# Fitting a helical minibinder to ribosomal protein uS4

The site on Entamoeba small ribosomal subunit protein uS4 poses a mixed chemical problem. Its helices display positively charged lysines and arginines alongside hydrophobic side chains and the partly polar rings of tyrosine and histidine. A binder must cover the greasy surface without stranding polar groups away from water. None of these binders has been made or assayed, and both structures and outcomes are computed.

Target sequence: MGRCLRNHSITYKTPKVPYERERFDAELKLVGQFGLKNKKEIQRVHYMLGHMRTIAKVMLMKDAKDPKRLLEGAALLRRLHNLGILPRDQNKLEFVLALKEENLLERRLQTLVYRKGFAKSIHHARVLIRGKMIKVGKQVVDVPSFLVRVESEPLIQLADNTPLTNPEINGRRKRKNNHAGKEDN

Starting minibinder, 66 residues: DDDEFEDMVEEFEDLAENDPDDIDLLLDVFDDLLWIWMQQADGDDELDEEFEAAYDLFREAIERHQ

In silico complex, binder last:
């Protein structure tokens, strides 16, 4: 009744979040590039990155000799080094503030399965992982977003305990597989 | 484990409400919550919504204290 002028006048020009469209477009690019299921998977990376930055900011505001800063800062850096998110030669908290989403996304099991050549595409890597065809060490991992530690990365391999992973082993009818070798190499 | 995660969210929310000035404790508890959340299966919308609410409380507490 008496409030239409306030709502429809000139007060609606205040943006809530500047540059939101550009961030949205960059997120869609990452979703496609890393074969993510949806925007929620990139949002999980955002939350992890944001939390790591918050720890670093709080610790950096403490005195450089503060025992909490020394202990918690070293713990954060050690975790990031062990995950391969941060190179080991970057051993200061300031480097955590420079991390980007790609640094985390490269450590996903899905990404490494594709990069190591077990899969023909990033999407194929996701199918292999969800199908329980990939193991890390002795454990089958079916989570595409699993963050692979540097020490575990060489232990990524195909699972070998089902007929689906070894059709020629299961086939007592190997007669066609011998001639199927006419595929190059 | 949904029940474990929900219990941790409740613990964090109680801490953020009742003792918001202990930033170091809030960081420790939220760090545990985040790493439990990251181990959950992808695409559980209900767990993600609960986490997002806890994250908002965490960010509010950090900003208020600084």
């Amino acid at each position: 009744m008496g409030r239409c002028l306030r709502n429809h006048s000139i007060t609606y020009k205040t943006p809530k979040v500047p540059y939101e469209r550009e961030r949205f477009d960059a997120e869609l690019k990452l979703v496609g590039q890393f074969g993510l299921k949806n925007k929620k998977e990139i949002q999980r990376v955002h939350y992890m990155l944001g939390h790591m930055r918050t720890i670093a900011k709080v610790m950096l505001m403490k005195d450089a000799k503060d025992p909490k800063r020394l202990l918690e800062g070293a713990a954060l850096l050690r975790r990031l080094h062990n995950l391969g998110i941060l190179p080991r030669d970057q051993n200061k908290l300031e480097f955590v503030l420079a991390l980007k989403e790609e640094n985390l996304l490269e450590r996903r099991l899905q990404t490494l399965v594709y990069r190591k050549g077990f899969a023909k595409s990033i999407h194929h890597a996701r199918v292999l992982i969800r199908g329980k065809m990939i193991k890390v060490g002795k454990q089958v991992v079916d989570v595409p977003s699993f963050l692979v530690r540097v020490e575990s990365e060489p232990l990524i391999q195909l699972a070998d305990n089902t007929p689906l992973t070894n059709p020629e082993i299961n086939g007592r009818r190997k007669r066609k597989n011998n001639h199927a070798g006419k595929e190059d190499n | 484990d949904d029940d474990e995660f929900e219990d941790m969210v409740e613990e964090f929310e109680d801490l953020a409400e009742n003792d918001p000035d202990d930033i170091d404790l809030l960081l420790d508890v939220f760090d545990d919550l985040l790493w439990i959340w990251m181990q959950q299966a992808d695409g559980d919308d209900e767990l993600d919504e609960e986490f997002e609410a806890a994250y908002d409380l965490f960010r509010e507490a950090i900003e208020r204290h600084q």

Each mutant is built on, and compared with, the working design, meaning the highest-ranked binder up to that point. Replacements are always in the binder.

## Where helices 2 and 3 meet the target

The first mutant has glutamine in place of Trp35, a helix 2 residue that lies against the target's Met48, Arg79 and Leu83. The replacement is predicted to be neutral and is not kept. Glutamine only grazes Arg79, and binder Asp42 loses its hydrogen bond to target Ser145. Despite its bulk, the tryptophan seems to add little.

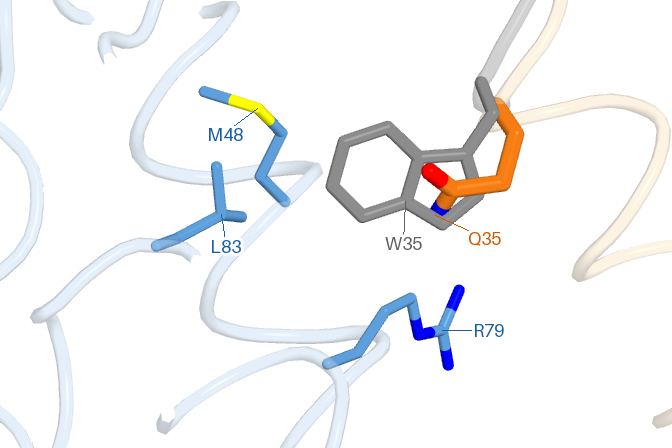
Glutamine (orange) in place of Trp35 (gray), with target Met48, Arg79 and Leu83 (blue). Each close-up shows one of several predicted models, with close polar atoms joined by dashes; the text follows the consensus of the predictions, so the two can differ.

On helix 3, tyrosine in place of Phe58 alters a ring that rests on target Thr54. This mutant ranks far higher and becomes the working design. Tyr58 still meets Thr54, and now also touches and hydrogen-bonds to target His51. Nearby, binder Glu52 gains a hydrogen bond to target Tyr47. The added hydroxyl probably gives the histidine a polar partner without sacrificing ring packing.

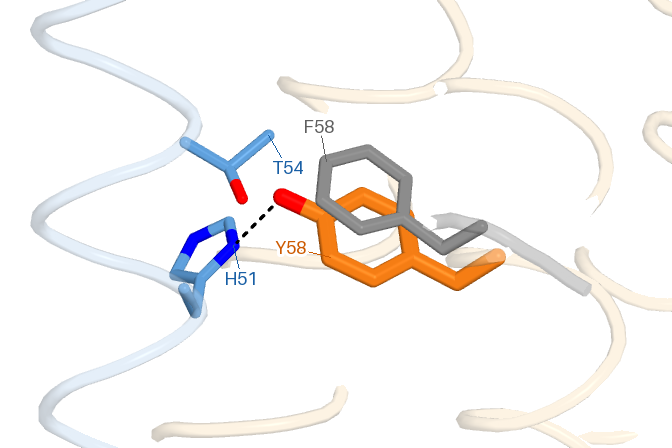
Tyrosine in place of Phe58, with target His51 and Thr54.

Histidine in place of Glu52 changes the residue that now both touches and hydrogen-bonds to target Tyr47. The predicted effect is deleterious, so glutamate stays. Histidine keeps the packing but not the bond, and binder Leu27 parts from target Ile55. Either loss could contribute.

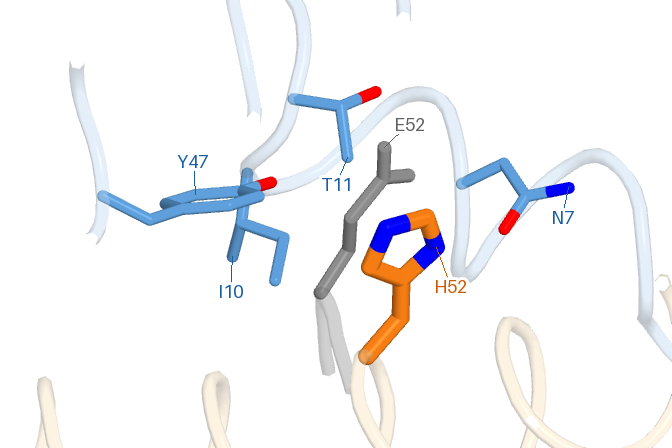
Histidine in place of Glu52, with target Asn7, Ile10, Thr11 and Tyr47.

Binder Asp28 forms a salt bridge with target Lys68 but sits near the like charge of target Glu72. With valine in place of Asp28, the mutant ranks about the same and is set aside. Valine merely brushes Glu72, so losing an attraction may offset relieving a repulsion.

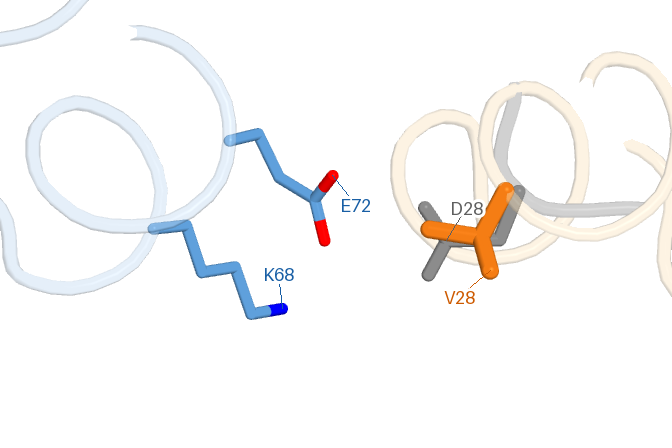
Valine in place of Asp28, with target Lys68 and Glu72.

Next comes methionine in place of Tyr55, whose ring leans on target Tyr47. This is predicted to diminish binding, and tyrosine is retained. Methionine still reaches Tyr47, but binder Tyr58 loses contact with target Thr54. A flexible chain may support this face less well than a rigid ring.

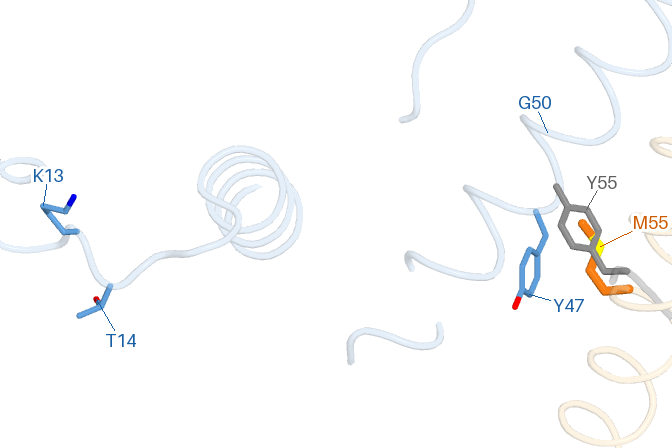
Methionine in place of Tyr55, with target Lys13, Thr14, Tyr47 and Gly50.

## The amino terminus and the charged edges

Glutamate in place of Asp1 lengthens a terminal residue with no lasting target contact. The ranking is essentially unchanged, and Asp1 stays. Glutamate finds no partner either, as is plausible so far from the interface.

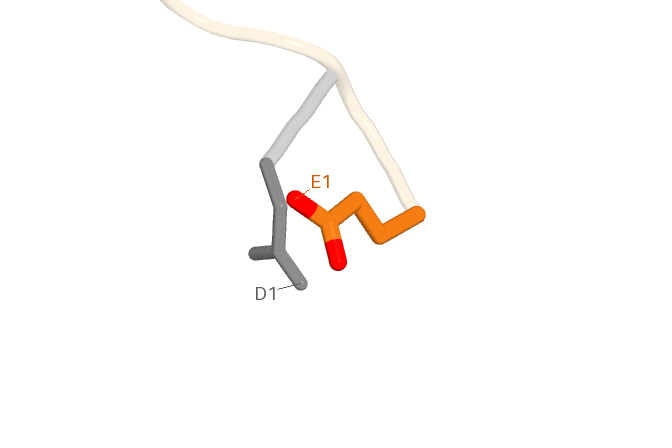
Glutamate in place of Asp1, with the old binder overlaid on the new pose and no target residue near enough to draw.

One mutant combines tyrosine in place of Glu6, isoleucine in place of Met38 and glutamate in place of Asp45. Glu6, on helix 1, has no persistent target contact, while Met38 touches target Met48 and Asp45 pairs with target Lys40. The combination is predicted to be beneficial, and all three replacements enter the working design. Tyr6 remains off the target, Ile38 meets Met48, and Glu45 keeps the salt bridge. These contacts do not explain the gain, and no single replacement can be credited.

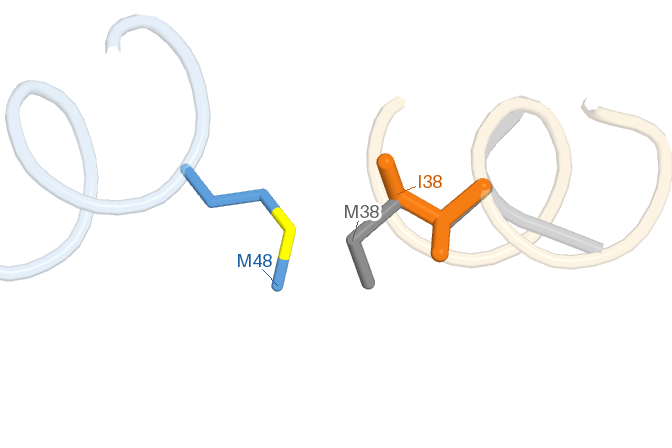
Isoleucine in place of Met38, with target Met48.

Early in helix 2, binder Asp24 makes a salt bridge with target Lys62 and lies against target Lys68. With alanine in place of Asp24, the design is less likely to bind, by the model, so aspartate remains. Alanine holds neither lysine, suggesting that a negative charge is useful at this basic edge.

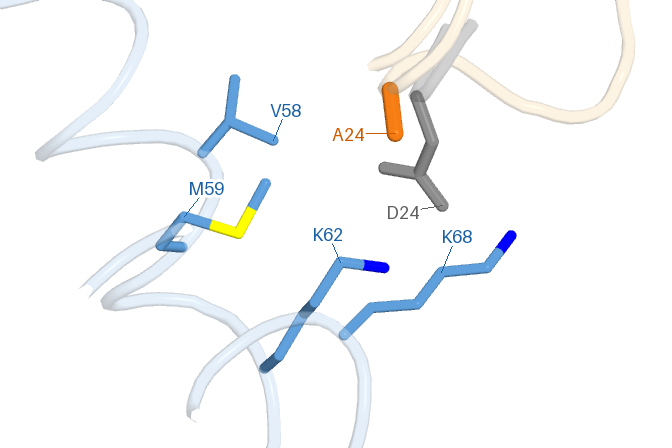
Alanine in place of Asp24, with target Val58, Met59, Lys62 and Lys68.

## Along the target helix bearing Tyr47 and His51

Threonine in place of Tyr58 changes the side chain that spans target His51 and Thr54 and hydrogen-bonds to the histidine. The mutant ranks far lower and is dropped. Thr58 makes no stable target contact and the binder shifts, losing its Leu27 contact with target Ile55 and its Glu52 bond to target Tyr47. A hydroxyl apparently helps here only when something as long as a ring delivers it.

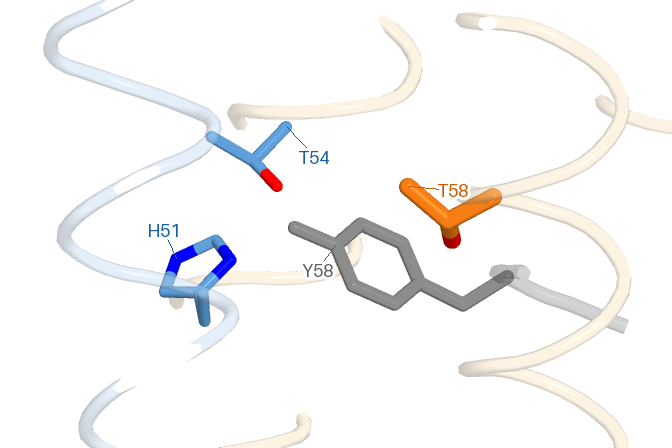
Threonine in place of Tyr58, with target His51 and Thr54.

Another combination has methionine in place of Leu27, leucine in place of Trp37 and glutamate in place of Asp48. Leu27 touches target Ile55 and Val58, Trp37 covers target Arg44 and Tyr47, and Asp48 pairs with Arg44. Together they are predicted to diminish binding sharply, and none is kept. Met27 retains its partners, and Glu48 keeps the salt bridge while also touching target Lys40. Leu37, however, only skims Arg44, and binder Glu52 loses its bond to Tyr47. The missing tryptophan is a plausible cause, though this mutant cannot isolate it.

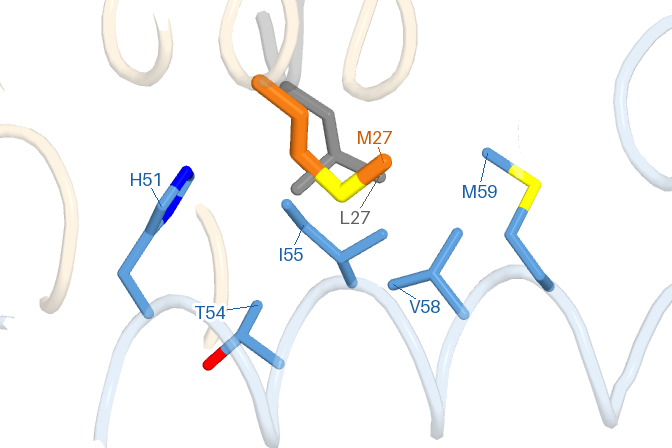
Methionine in place of Leu27, with target His51, Thr54, Ile55, Val58 and Met59.

Glutamine in place of Trp37 changes only that cover over target Arg44 and Tyr47. The prediction is strongly deleterious, and tryptophan stays. Gln37 has no lasting hold on the target, and the binder moves. Its Asp42 gains a backbone hydrogen bond with Arg44 and its Asp44 a salt bridge with target Lys37, but these evidently do not compensate. The broad indole ring probably suits the flat groups of arginine and tyrosine.

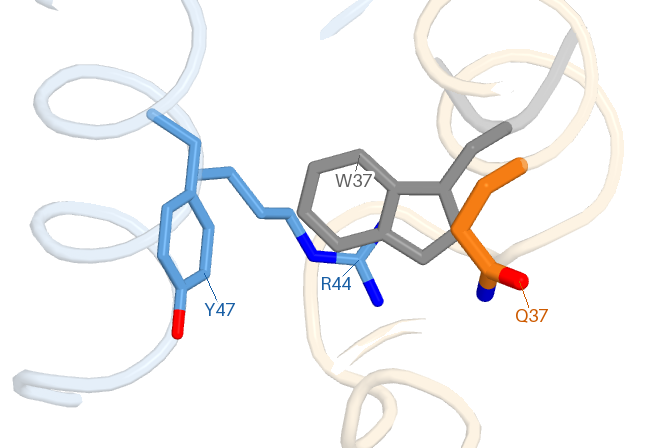
Glutamine in place of Trp37, with target Arg44 and Tyr47.

Tyrosine in place of Phe51 adds a hydroxyl to another ring touching target Tyr47. By the model, this mutant is far less likely to bind, and it is discarded. Tyr51 still meets Tyr47, but the binder repositions, separating its Trp35 from target Met48 and breaking its Glu52 bond to Tyr47. Unlike position 58, this spot may offer a hydroxyl neither room nor a partner.

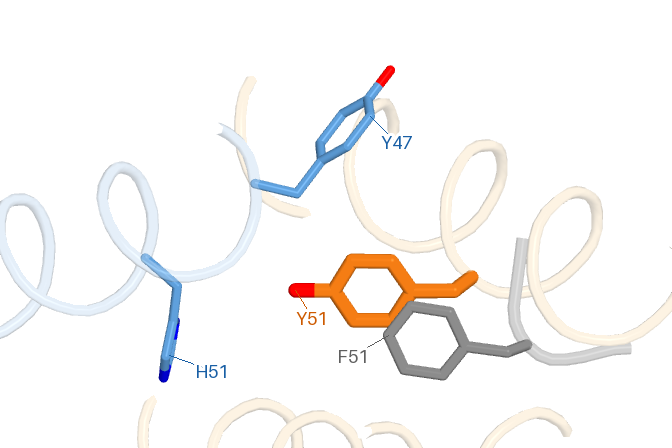
Tyrosine in place of Phe51, with target Tyr47 and His51.

## The binder's loops and neighboring helices

Glutamate in place of Ala41 enlarges a loop residue that just reaches target Arg44. The result is predicted to be neutral, and alanine stays. The new side chain touches target Val143 and hydrogen-bonds to target Ser145, but approaches the target's own Glu41. Binder Gln40 gains a backbone hydrogen bond with Arg44, while binder Glu52 loses its bond to target Tyr47. Gains and costs seem to cancel.

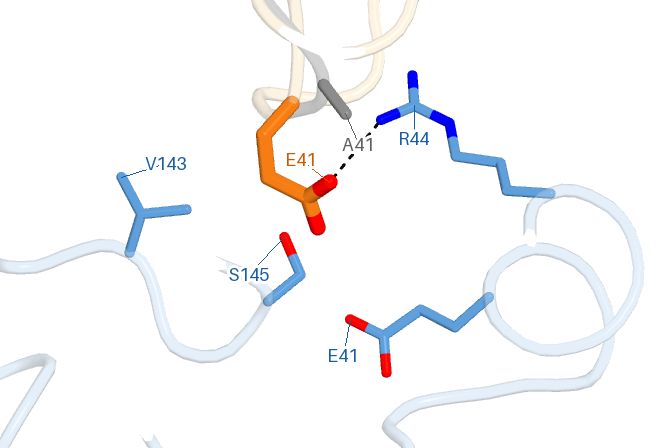
Glutamate in place of Ala41, with target Glu41, Arg44, Val143 and Ser145.

On helix 3, binder Arg59 has no consistent target partner. Methionine in place of Arg59 ranks about level and is not adopted. It lightly touches target Thr54, probably too little to matter, while binder Leu27 slips off target Ile55.

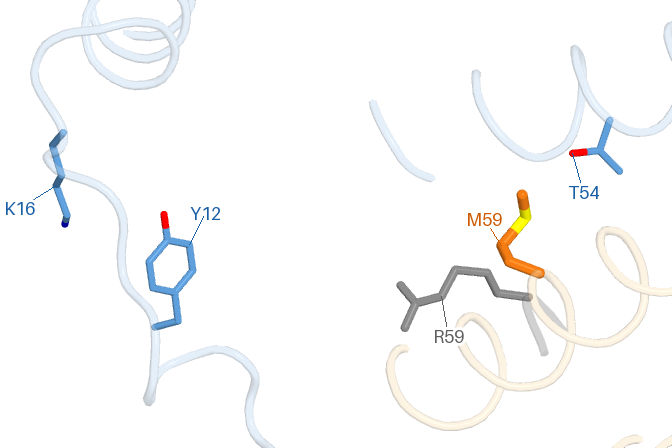
Methionine in place of Arg59, with target Tyr12, Lys16 and Thr54.

Glutamine in place of Ile38 revisits a position that rests on target Met48. It is predicted to boost binding and joins the working design. Gln38 preserves that contact and adds a hydrogen bond to the backbone of target Ser145. Its amide likely supplies a polar link that neither methionine nor isoleucine makes here.

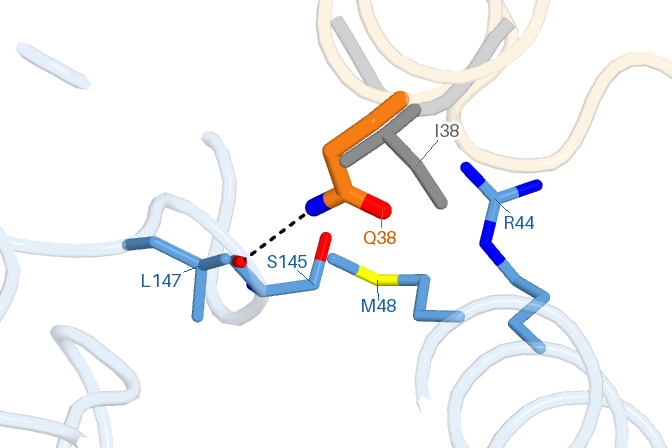
Glutamine in place of Ile38, with target Arg44, Met48, Ser145 and Leu147.

Glycine in place of Asp21 removes a loop side chain with no regular target contact. The predicted effect is neutral, and aspartate is retained. Glycine also stays clear of the target, which probably explains the indifference.

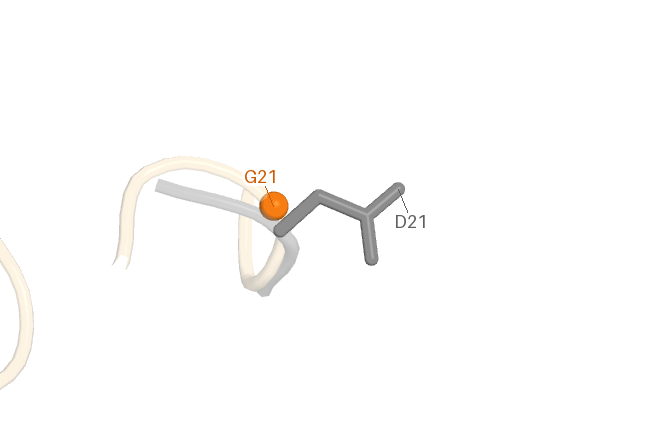
Glycine in place of Asp21, with no target residue near enough to draw.

Leucine in place of Tyr55 sets a branched side chain where the ring meets target Tyr47. The mutant ranks lower, leaving the working design unchanged. Leucine touches Tyr47, but the binder shifts, losing its Ile23 contact with target Val58 and its Ala41 backbone hydrogen bond with target Arg44. Taken with the methionine result, this suggests that hydrophobicity alone does not substitute for tyrosine.

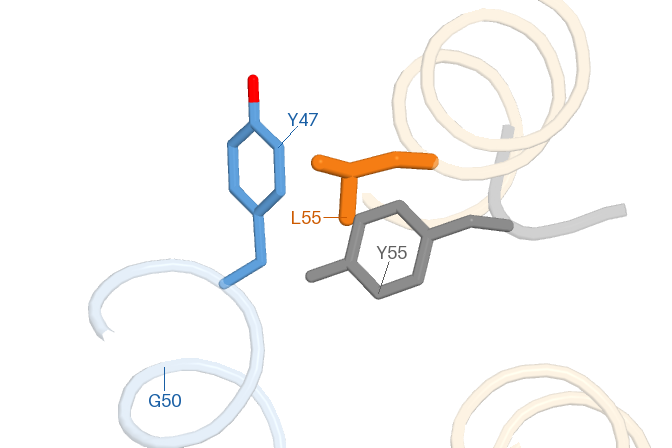
Leucine in place of Tyr55, with target Tyr47 and Gly50.

## The whole interface

The best design overall carries tyrosine in place of Glu6, glutamine in place of Met38, glutamate in place of Asp45 and tyrosine in place of Phe58. It ranks far higher than the start, and its interface is predicted with confidence.

Final sequence: DDDEFYDMVEEFEDLAENDPDDIDLLLDVFDDLLWIWQQQADGDEELDEEFEAAYDLYREAIERHQ

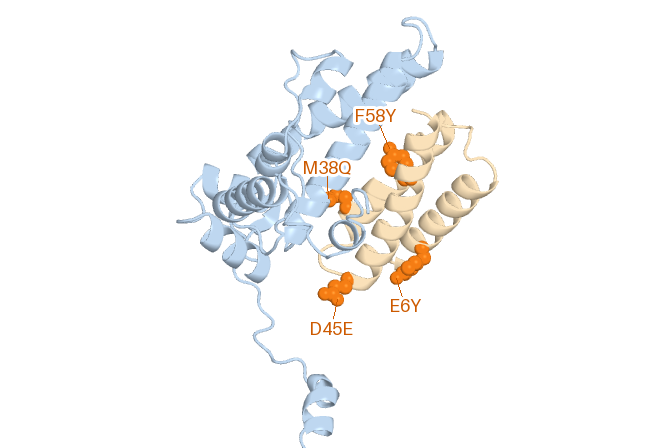
The final complex, with the target pale blue, the binder pale orange and side chains that differ from the start as orange spheres.

The predictions favor a binder that surrounds target Tyr47 with rings: tryptophan at 37, phenylalanine at 51 and tyrosine at 55. They also favor side chains that both pack and hydrogen-bond, namely Tyr58 at target His51, Glu52 at target Tyr47, and Gln38 between target Met48 and the Ser145 backbone. At the edge, Asp24 is preferred beside target Lys62. Acids at 45 and 48 pair with target Lys40 and Arg44, though their separate contributions are unresolved.

The replacements tried at binder positions 1, 21, 28, 35, 41 and 59 make little predicted difference. The predictions disfavor removing the rings at 37, 55 or 58, giving up the acids at 24 or 52, and adding a hydroxyl at 51.